The target was a Knr4/Smi1-like domain-containing protein.

Target sequence: MEDLIGTQEPQQRITDPAAAVHALERAIPGLVEHRRPEPAPVNWRLLEEGLGTRLPTDYKLLAALYPTFTLGDFLVVGLPAPGAEHRRLHGIRDDLEIVQDWWEADMSIGLRPHPAPGGLLPWAQSNQGDLFLWTTTTAEPDDWPVTVASRNGGWWNYLGGAVQFVAELIDGTLQPWELPPVRPEVIAHRH

Starting nanobody (VHH), numbered sequentially along the chain: EVQLVESGGGVVQPGRSLRLSCAASGFILEYYDMHWVRQAPGKGLEWIGWIMAEKPKFYNPSLKSLVTISRDDSTNTLYLQMNSLRAEDTAIYYCARGRIVAGRPIFSYWGKGTLVTVSS

Predicted structure:
């Protein structure tokens, strides 16, 4: 049973990517231990051409600074690494196929997968089958809200960026509708 | 065609360690989420753990301290390391390719399994 159960809005949307990453680092004290000494030279052209869209700048900054990481033995934030961009692209396309199956079964609250206009574009998942997506509402990726497709069929929106979403999920400023509390213990996954 | 072939099973004494292998063919292992599952005699399937394509690993909480999943992308092979084996670890062990979707595992491909017997 798939329902849109609500929308949350941050008190203030963080628009500066560096400010969003700093908010995340404050929310997750152990995260900075995994920060790269130099920003990673991710091949964004390969990824963005493969997806047919630019990606949000907060996500791109996060990927430049960190490898894929897991929070609380639960939430996986998928981030491309240099030399592994095809694997990230494959993972996104695999998730898009799941969203396509949901849409064909009338289980995606009427939303299509990217690249349909306003389509869903995944960026994170849980180990329990929750998906965390962007709703690609405009041509400006920095304006995209987050959509949570919970394992239990409750869907909800957050009107801030992805990095701010993770920070506020961890520090408790947003309601984790149909999600367990996510602990700040971090495991980083090098490529 | 997609194939998964487990090996490395056999009779082992309690307290010993064993490493199982799963040779994958017909697909590039590192692009897919992979799982280990076992079935003890007369029992249902028990999920052991998984390794995601992008490397995060998750385990059944009851087995987490006893098992490790790894893979070797150069040989397209998945591994299950089991330590401190007990009689209750006697089972057929399977590797599987699949996803957890909306809280449910969906496995598209399975191997034929390899039998591990833990016997004193």
């Amino acid at each position: 049973m798939e329902d849109l159960i609500g929308t949350q809005e941050p008190q203030q949307r963080i628009t500066d990517p560096a400010a969003a990453v700093h908010a995340l680092e404050r929310a997750i004290p152990g995260l900075v231990e995994h920060r790269r000494p130099e920003p990673a030279p991710v091949n964004w052209r390969l990824l963005e051409e493969g997806l047919g869209t630019r990606l949000p700048t907060d996500y791109k900054l996060l990927a430049a600074l960190y490898p894929t990481f897991t929070l609380g033995d639960f939430l996986v934030v998928g981030l491309p690494a240099p030399g592994a961009e095809h694997r990230r692209l494959h993972g996104i396309r695999d998730d898009l196929e799941i969203v396509q199956d949901w849409w064909e079964a009338d289980m995606s609250i009427g939303l299509r997968p990217h690249p349909a206009p306003g389509g869903l574009l995944p960026w994170a998942q849980s180990n329990q089958g929750d998906l965390f997506l962007w709703t690609t509402t405009t041509a400006e990726p920095d304006d995209w809200p987050v959509t949570v497709a919970s394992r239990n069929g409750g869907w909800w929106n957050y009107l801030g960026g992805a990095v701010q979403f993770v920070a506020e999920l961890i520090d408790g400023t947003l309601q984790p509708w149909e999600l367990p509390p996510v602990r700040p213990e971090v495991i980083a996954h090098r490529h | 065609e997609v194939q998964l072939v487990e090996s490395g099973g056999g009779v082992v004494q309690p307290g010993r360690s064993l490493r199982l292998s799963c040779a994958a063919s017909g697909f590039i292992l590192e692009y897919y989420d992979m799982h280990w599952v076992r079935q003890a005699p007369g029992k249902g399937l028990e999920w052991i753990g998984w390794i995601m394509a992008e490397k995060p690993k998750f385990y059944n909480p009851s087995l987490k301290s006893l098992v490790t999943i790894s893979r070797d992308d150069s040989t397209n092979t998945l591994y299950l390391q089991m330590n401190s084996l007990r009689a209750e670890d006697t089972a057929i062990y399977y590797c599987a390719r699949g996803r957890i979707v909306a809280g449910r595992p969906i496995f598209s491909y399975w191997g034929k399994g390899t039998l591990v017997t833990v016997s004193s």

None of these binders was made or assayed, so all structures and binding effects are predictions.

Round 1 made the change E54D in the binder's CDR2, and predicted affinity stayed about level with the start. Glutamate had packed against target R87 and R88 and formed a salt bridge with R88. The shorter aspartate kept only the bridge, suggesting that the charge mattered more than the packing. The starting design remained the incumbent.

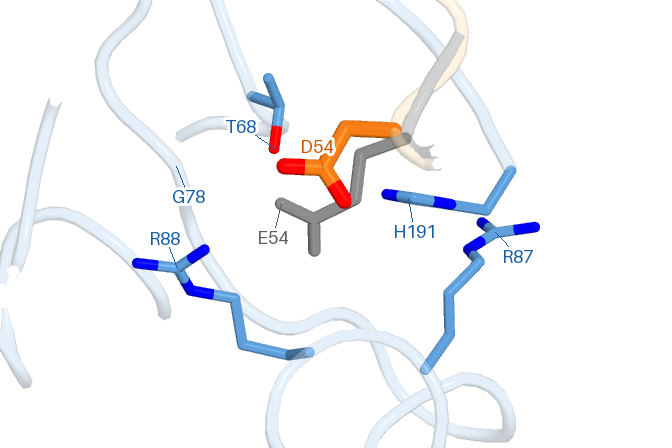
E54D is shown with target R87 and R88, the old side chain in gray, the new one in orange and the target in blue. These views use one predicted model apiece and draw its polar contacts as dashes; a bond that most other predictions lack is treated as absent in the text.

Round 2 combined I100R and A102Y in CDR3, and the pair was inferior by the score. R100 kept isoleucine's contact with target Q128 and added a hydrogen bond to the backbone of N127. Where alanine had only grazed the target, Y102 lay against E2, W102, M107 and R151, hydrogen bonding to E2 and the M107 backbone. Binder R99 also traded its salt bridge with target D95 for bridges with E97 and D101. These richer contacts did not explain the loss, and neither change could be blamed alone.

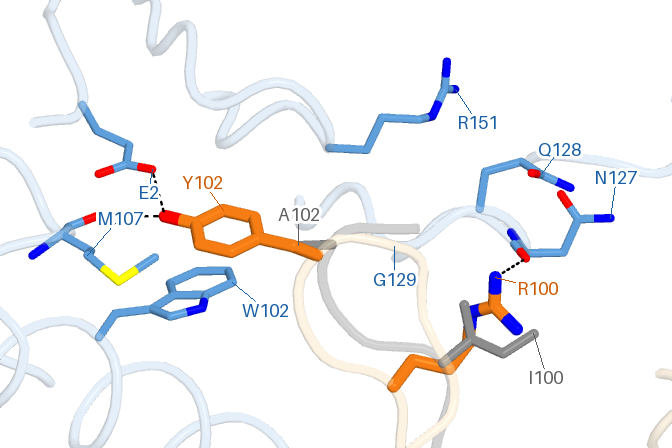
I100R and A102Y are shown with target E2, W102, M107, N127, Q128 and R151.

With F58Y in round 3, predicted affinity fell sharply. This CDR2 phenylalanine had sat against target T70, D73, V76 and N127, whereas the tyrosine variant could not be placed reliably. The site may have had no room for a hydroxyl, or no suitable partner for one.

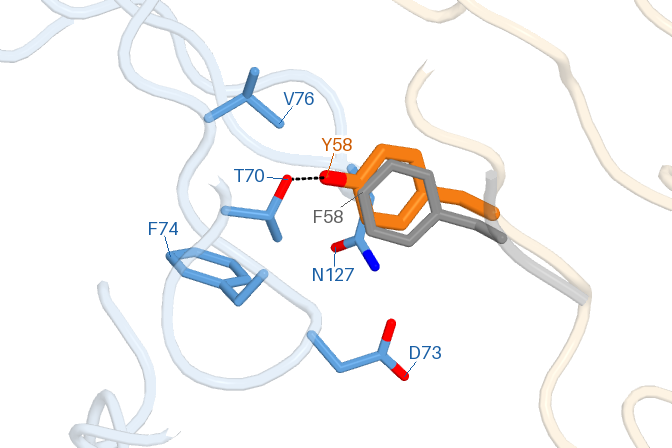
F58Y is shown among target T70, D73, V76 and N127.

Round 4 paired Y31F in CDR1 with P56G in CDR2 and was computed to be strongly unfavorable. Y31 had rested on target R87 and H90, and P56 on target V76 and H189, but the variant had no dependable binding pose. Losing the hydroxyl, losing proline's packing or loosening the loop could each have contributed.

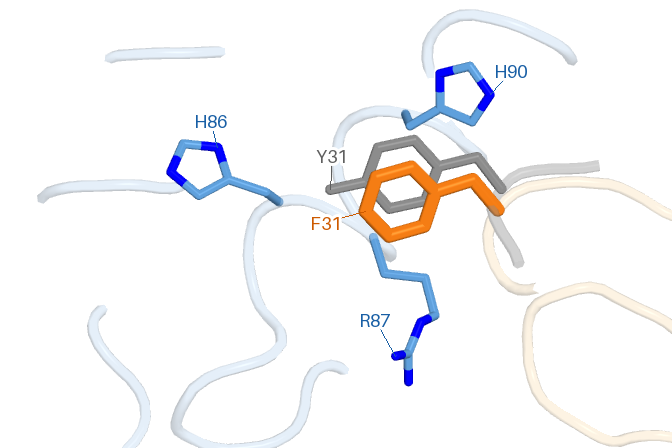
Y31F is shown beside target H86, R87 and H90.

A53Y, in round 5, was about neutral by the score. The CDR2 alanine had only brushed target R87, while tyrosine packed against R87 and G91 and hydrogen bonded to R88. The position evidently had room for a ring, but the added contacts brought no clear predicted gain, and alanine stayed.

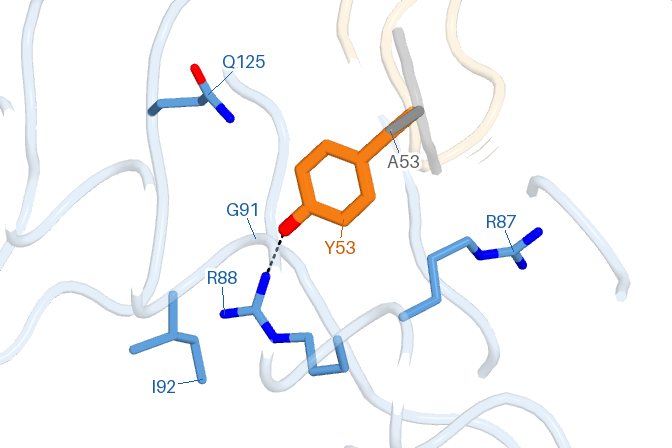
A53Y is shown with target R87, R88 and G91.

Round 6 tried K55G in CDR2, and predicted affinity rose substantially. Lysine had hydrogen bonded to the backbone of target R190, but it also held a positive charge near target R87. Glycine made only a glancing contact with target H189. Elsewhere, binder Y32 gained a hydrogen bond to target H90, and binder V101 reached target W102. Relief of charge repulsion was a likely reason, perhaps aided by glycine's backbone freedom. This variant became the incumbent.

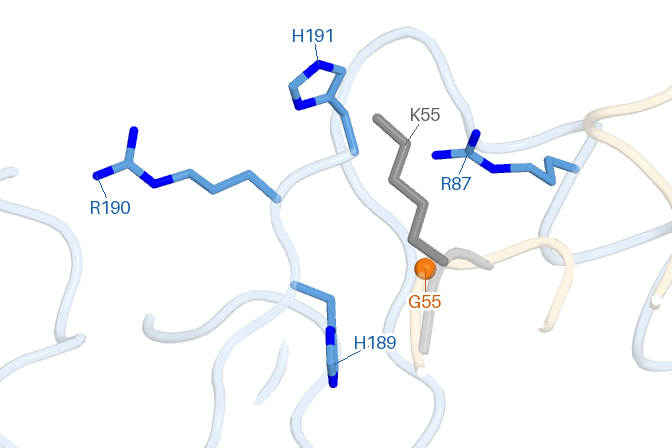
K55G is shown with target R87, H189 and R190.

In round 7, Y31Q was far inferior to the new incumbent by the score. Glutamine preserved the CDR1 backbone hydrogen bond to target H90 and still packed there, but the contact with target R87 disappeared. A flexible amide was probably a poor substitute for a broad ring spanning the arginine and histidine of this helix.

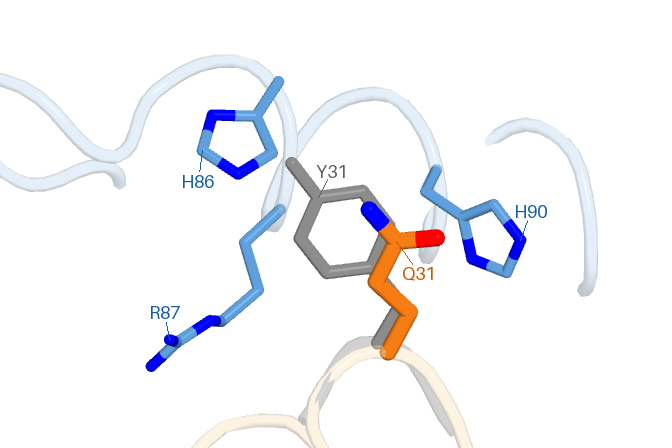
Y31Q is shown beside target H86, R87 and H90.

Round 8 introduced K57T in CDR2, and predicted affinity was lower. Both residues made only marginal contact with target D73. Binder V101 lost its packing against target W102, but the local contacts offered no clear explanation.

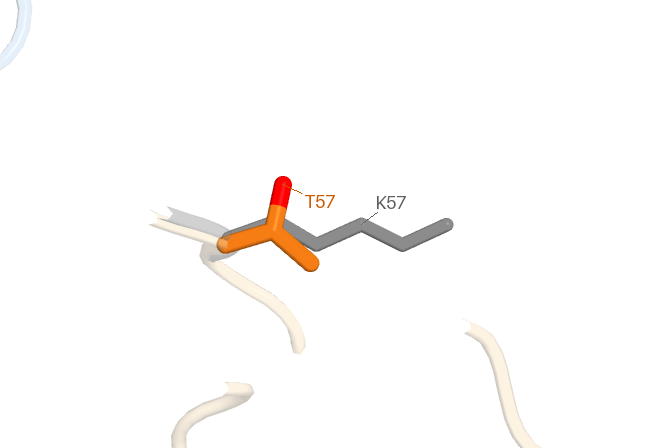
K57T is shown with no target residue near enough to draw.

The CDR3 change R99G, in round 9, was expected to hurt binding badly. In the incumbent, arginine lay against target I98. Glycine had no lasting contact, and the hydrogen bond from binder Y32 to target H90 also went. A long, positive side chain plausibly suited this helix, where I98 neighbors the acidic D94 and E97, and glycine may also have slackened the loop.

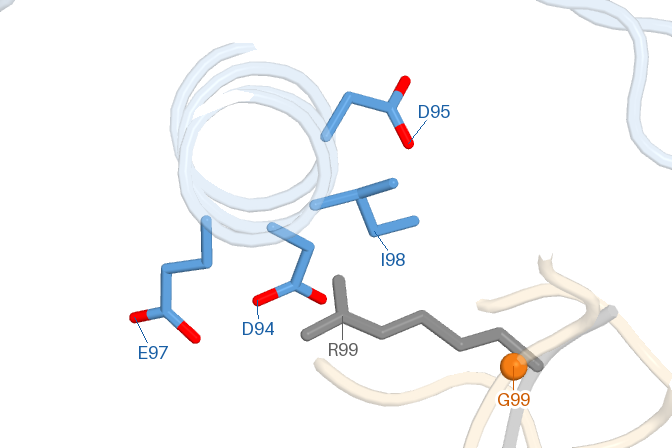
R99G is shown with target D94, D95, E97 and I98.

Round 10 changed CDR1 with L29F and E30N, which together were superior by the score. Neither leucine nor phenylalanine at position 29 engaged the target steadily, and N30 gave up glutamate's salt bridge with target R87, merely skimming that residue. The contacts did not account for the gain. An effect on loop shape was possible, but neither change was tested alone. Both were carried forward.

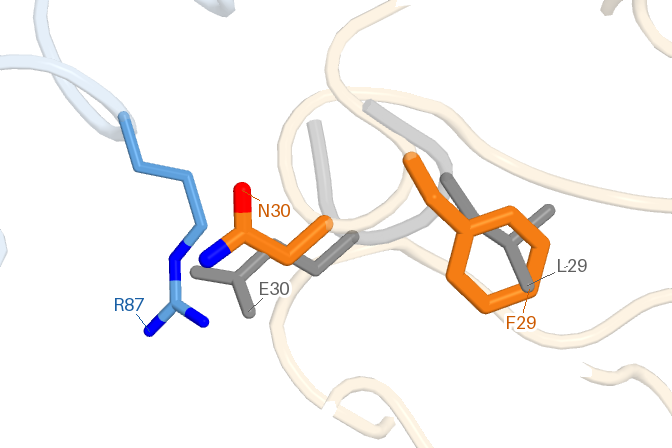
L29F and E30N are shown with target R87.

In round 11, A102R in CDR3 was computed to be favorable. Alanine had scarcely reached target Q128, G129 and R151. Arginine extended along target E2, W102, M107 and R151, forming a salt bridge with E2 and a hydrogen bond to the M107 backbone. Tyrosine had reached the same residues in round 2, so charge pairing may have made the difference, although I100R clouded that comparison. R102 joined the incumbent.

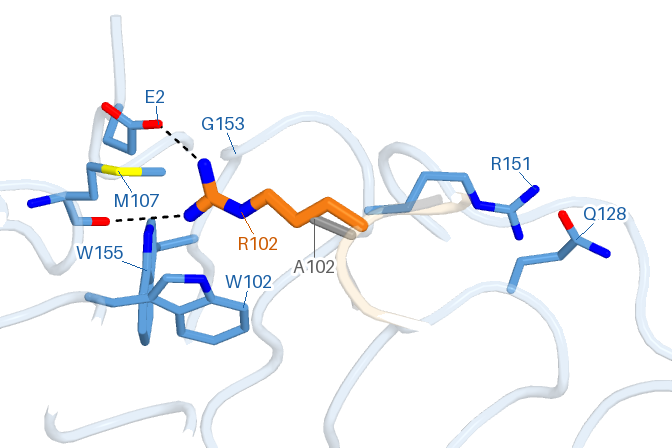
A102R is shown among target E2, W102, M107 and R151.

Round 12 tested P56W in CDR2, and predicted affinity fell steeply. Proline had fitted against target V76 and H189, while tryptophan left the binder without a trustworthy placement. The indole was probably too large for the space.

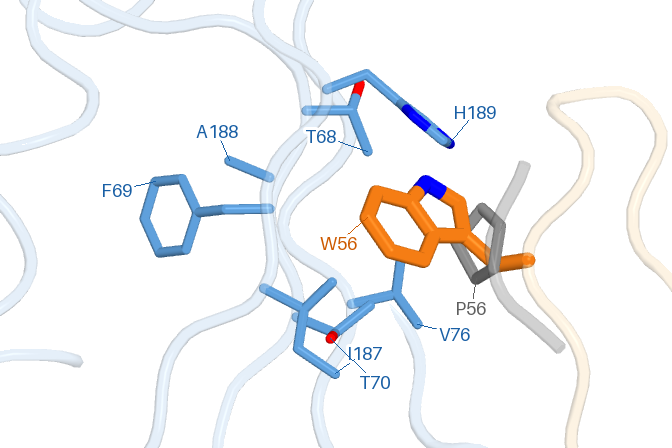
P56W is shown with target T68, T70, V76 and H189.

P56A, in round 13, left predicted affinity essentially unchanged. Alanine retained the packing against target V76 and H189, suggesting that a small nonpolar side chain sufficed without proline's ring. The incumbent kept proline.

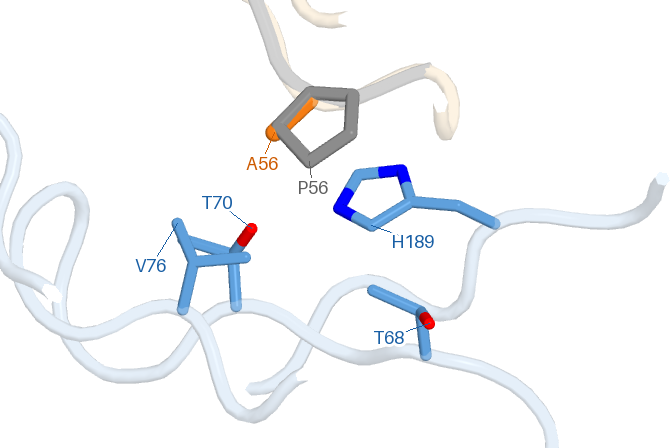
P56A is shown with target T68, T70, V76 and H189.

Round 14 made the CDR2 change E54Y, which was computed to be unfavorable. Tyrosine packed against target R88 and hydrogen bonded to it, but gave up the salt bridge, the packing with target R87 and a backbone hydrogen bond to target H191. Since aspartate had been tolerated earlier, the missing negative charge was the likeliest cause.

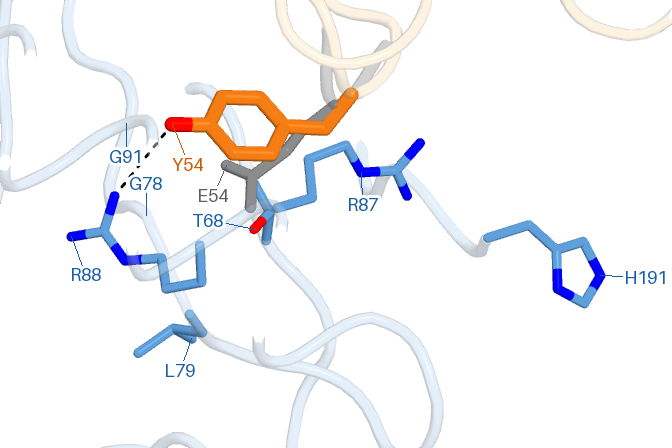
E54Y is shown with target R87, R88 and H191.

With P56Y in round 15, predicted affinity was much lower. Tyrosine kept the contact with target H189, exchanged V76 for T70 and hydrogen bonded to D73. Meanwhile binder M52 lost its packing with target Q125, binder E54 with target R87, and binder R99 its bond to the backbone of target D94. As with tryptophan, bulk here appeared to disturb the wider fit.

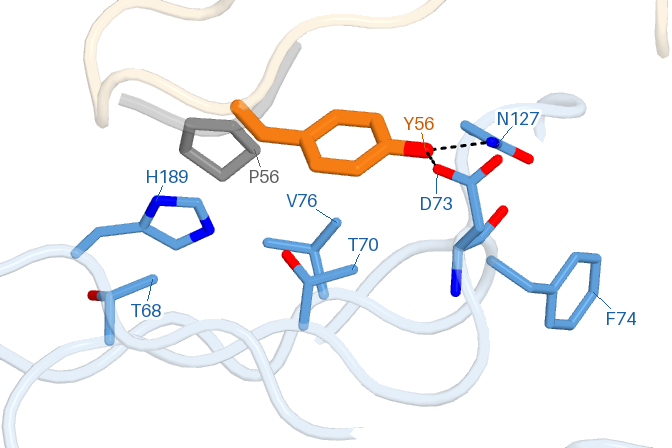
P56Y is shown with target T70, D73, V76 and H189.

Round 16 tried G55L in CDR2, a change expected to hurt binding. Leucine packed against target H189 and H191, which glycine had hardly touched, so the contacts alone did not explain the loss. Because an uncharged residue also fell short, glycine's advantage over lysine may have involved its size or backbone geometry as well as charge.

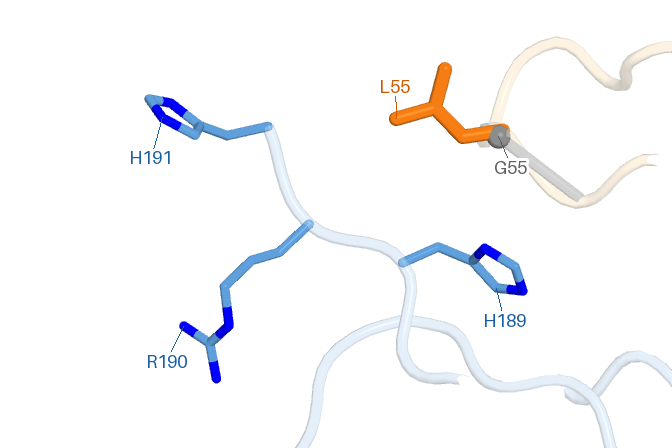
G55L is shown beside target H189, R190 and H191.

The best design overall was the incumbent from round 11, carrying L29F, E30N, K55G and A102R. Its predicted affinity was far higher than that of the start, and its interface was modelled with confidence.

Final sequence: EVQLVESGGGVVQPGRSLRLSCAASGFIFNYYDMHWVRQAPGKGLEWIGWIMAEGPKFYNPSLKSLVTISRDDSTNTLYLQMNSLRAEDTAIYYCARGRIVRGRPIFSYWGKGTLVTVSS

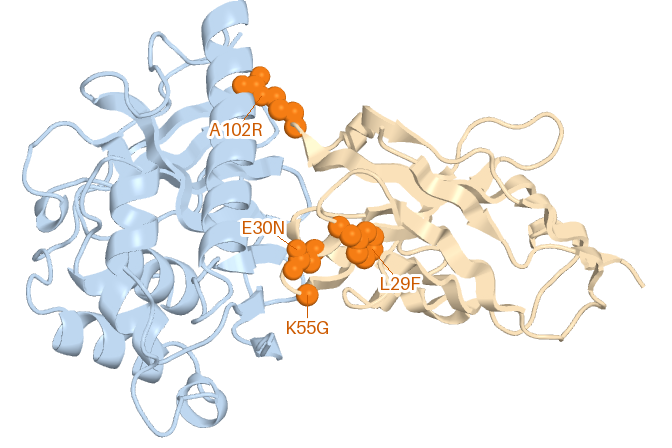
The whole final complex is shown with the target in pale blue, the binder in pale orange and the side chains that differ from the start as orange spheres.

The predictions favored a binder with tyrosine at 31, lying across target H86, R87 and H90, and phenylalanine at 58, against target T70, D73, V76 and N127. They also favored an acidic residue at binder 54 facing target R88, arginine at 99 along target D94 and I98, and arginine at 102 reaching target E2. In CDR2, glycine did best at 55, proline or alanine suited 56, and lysine was preferred to threonine at 57. Binder F29 and N30 were supported only as a pair. Binder Y32, W50, M52, K64, I100, V101 and G103 also contributed contacts, but none was varied alone.

The predictions argued against lysine or leucine at binder 55, large aromatics at 56, a hydroxyl on the ring at 58, and giving up the ring at 31, the acid at 54 or the side chain at 99. Extra contacts alone were a poor guide to predicted affinity, which seemed to depend more on matching the target's charges and keeping positions 55 and 56 compact.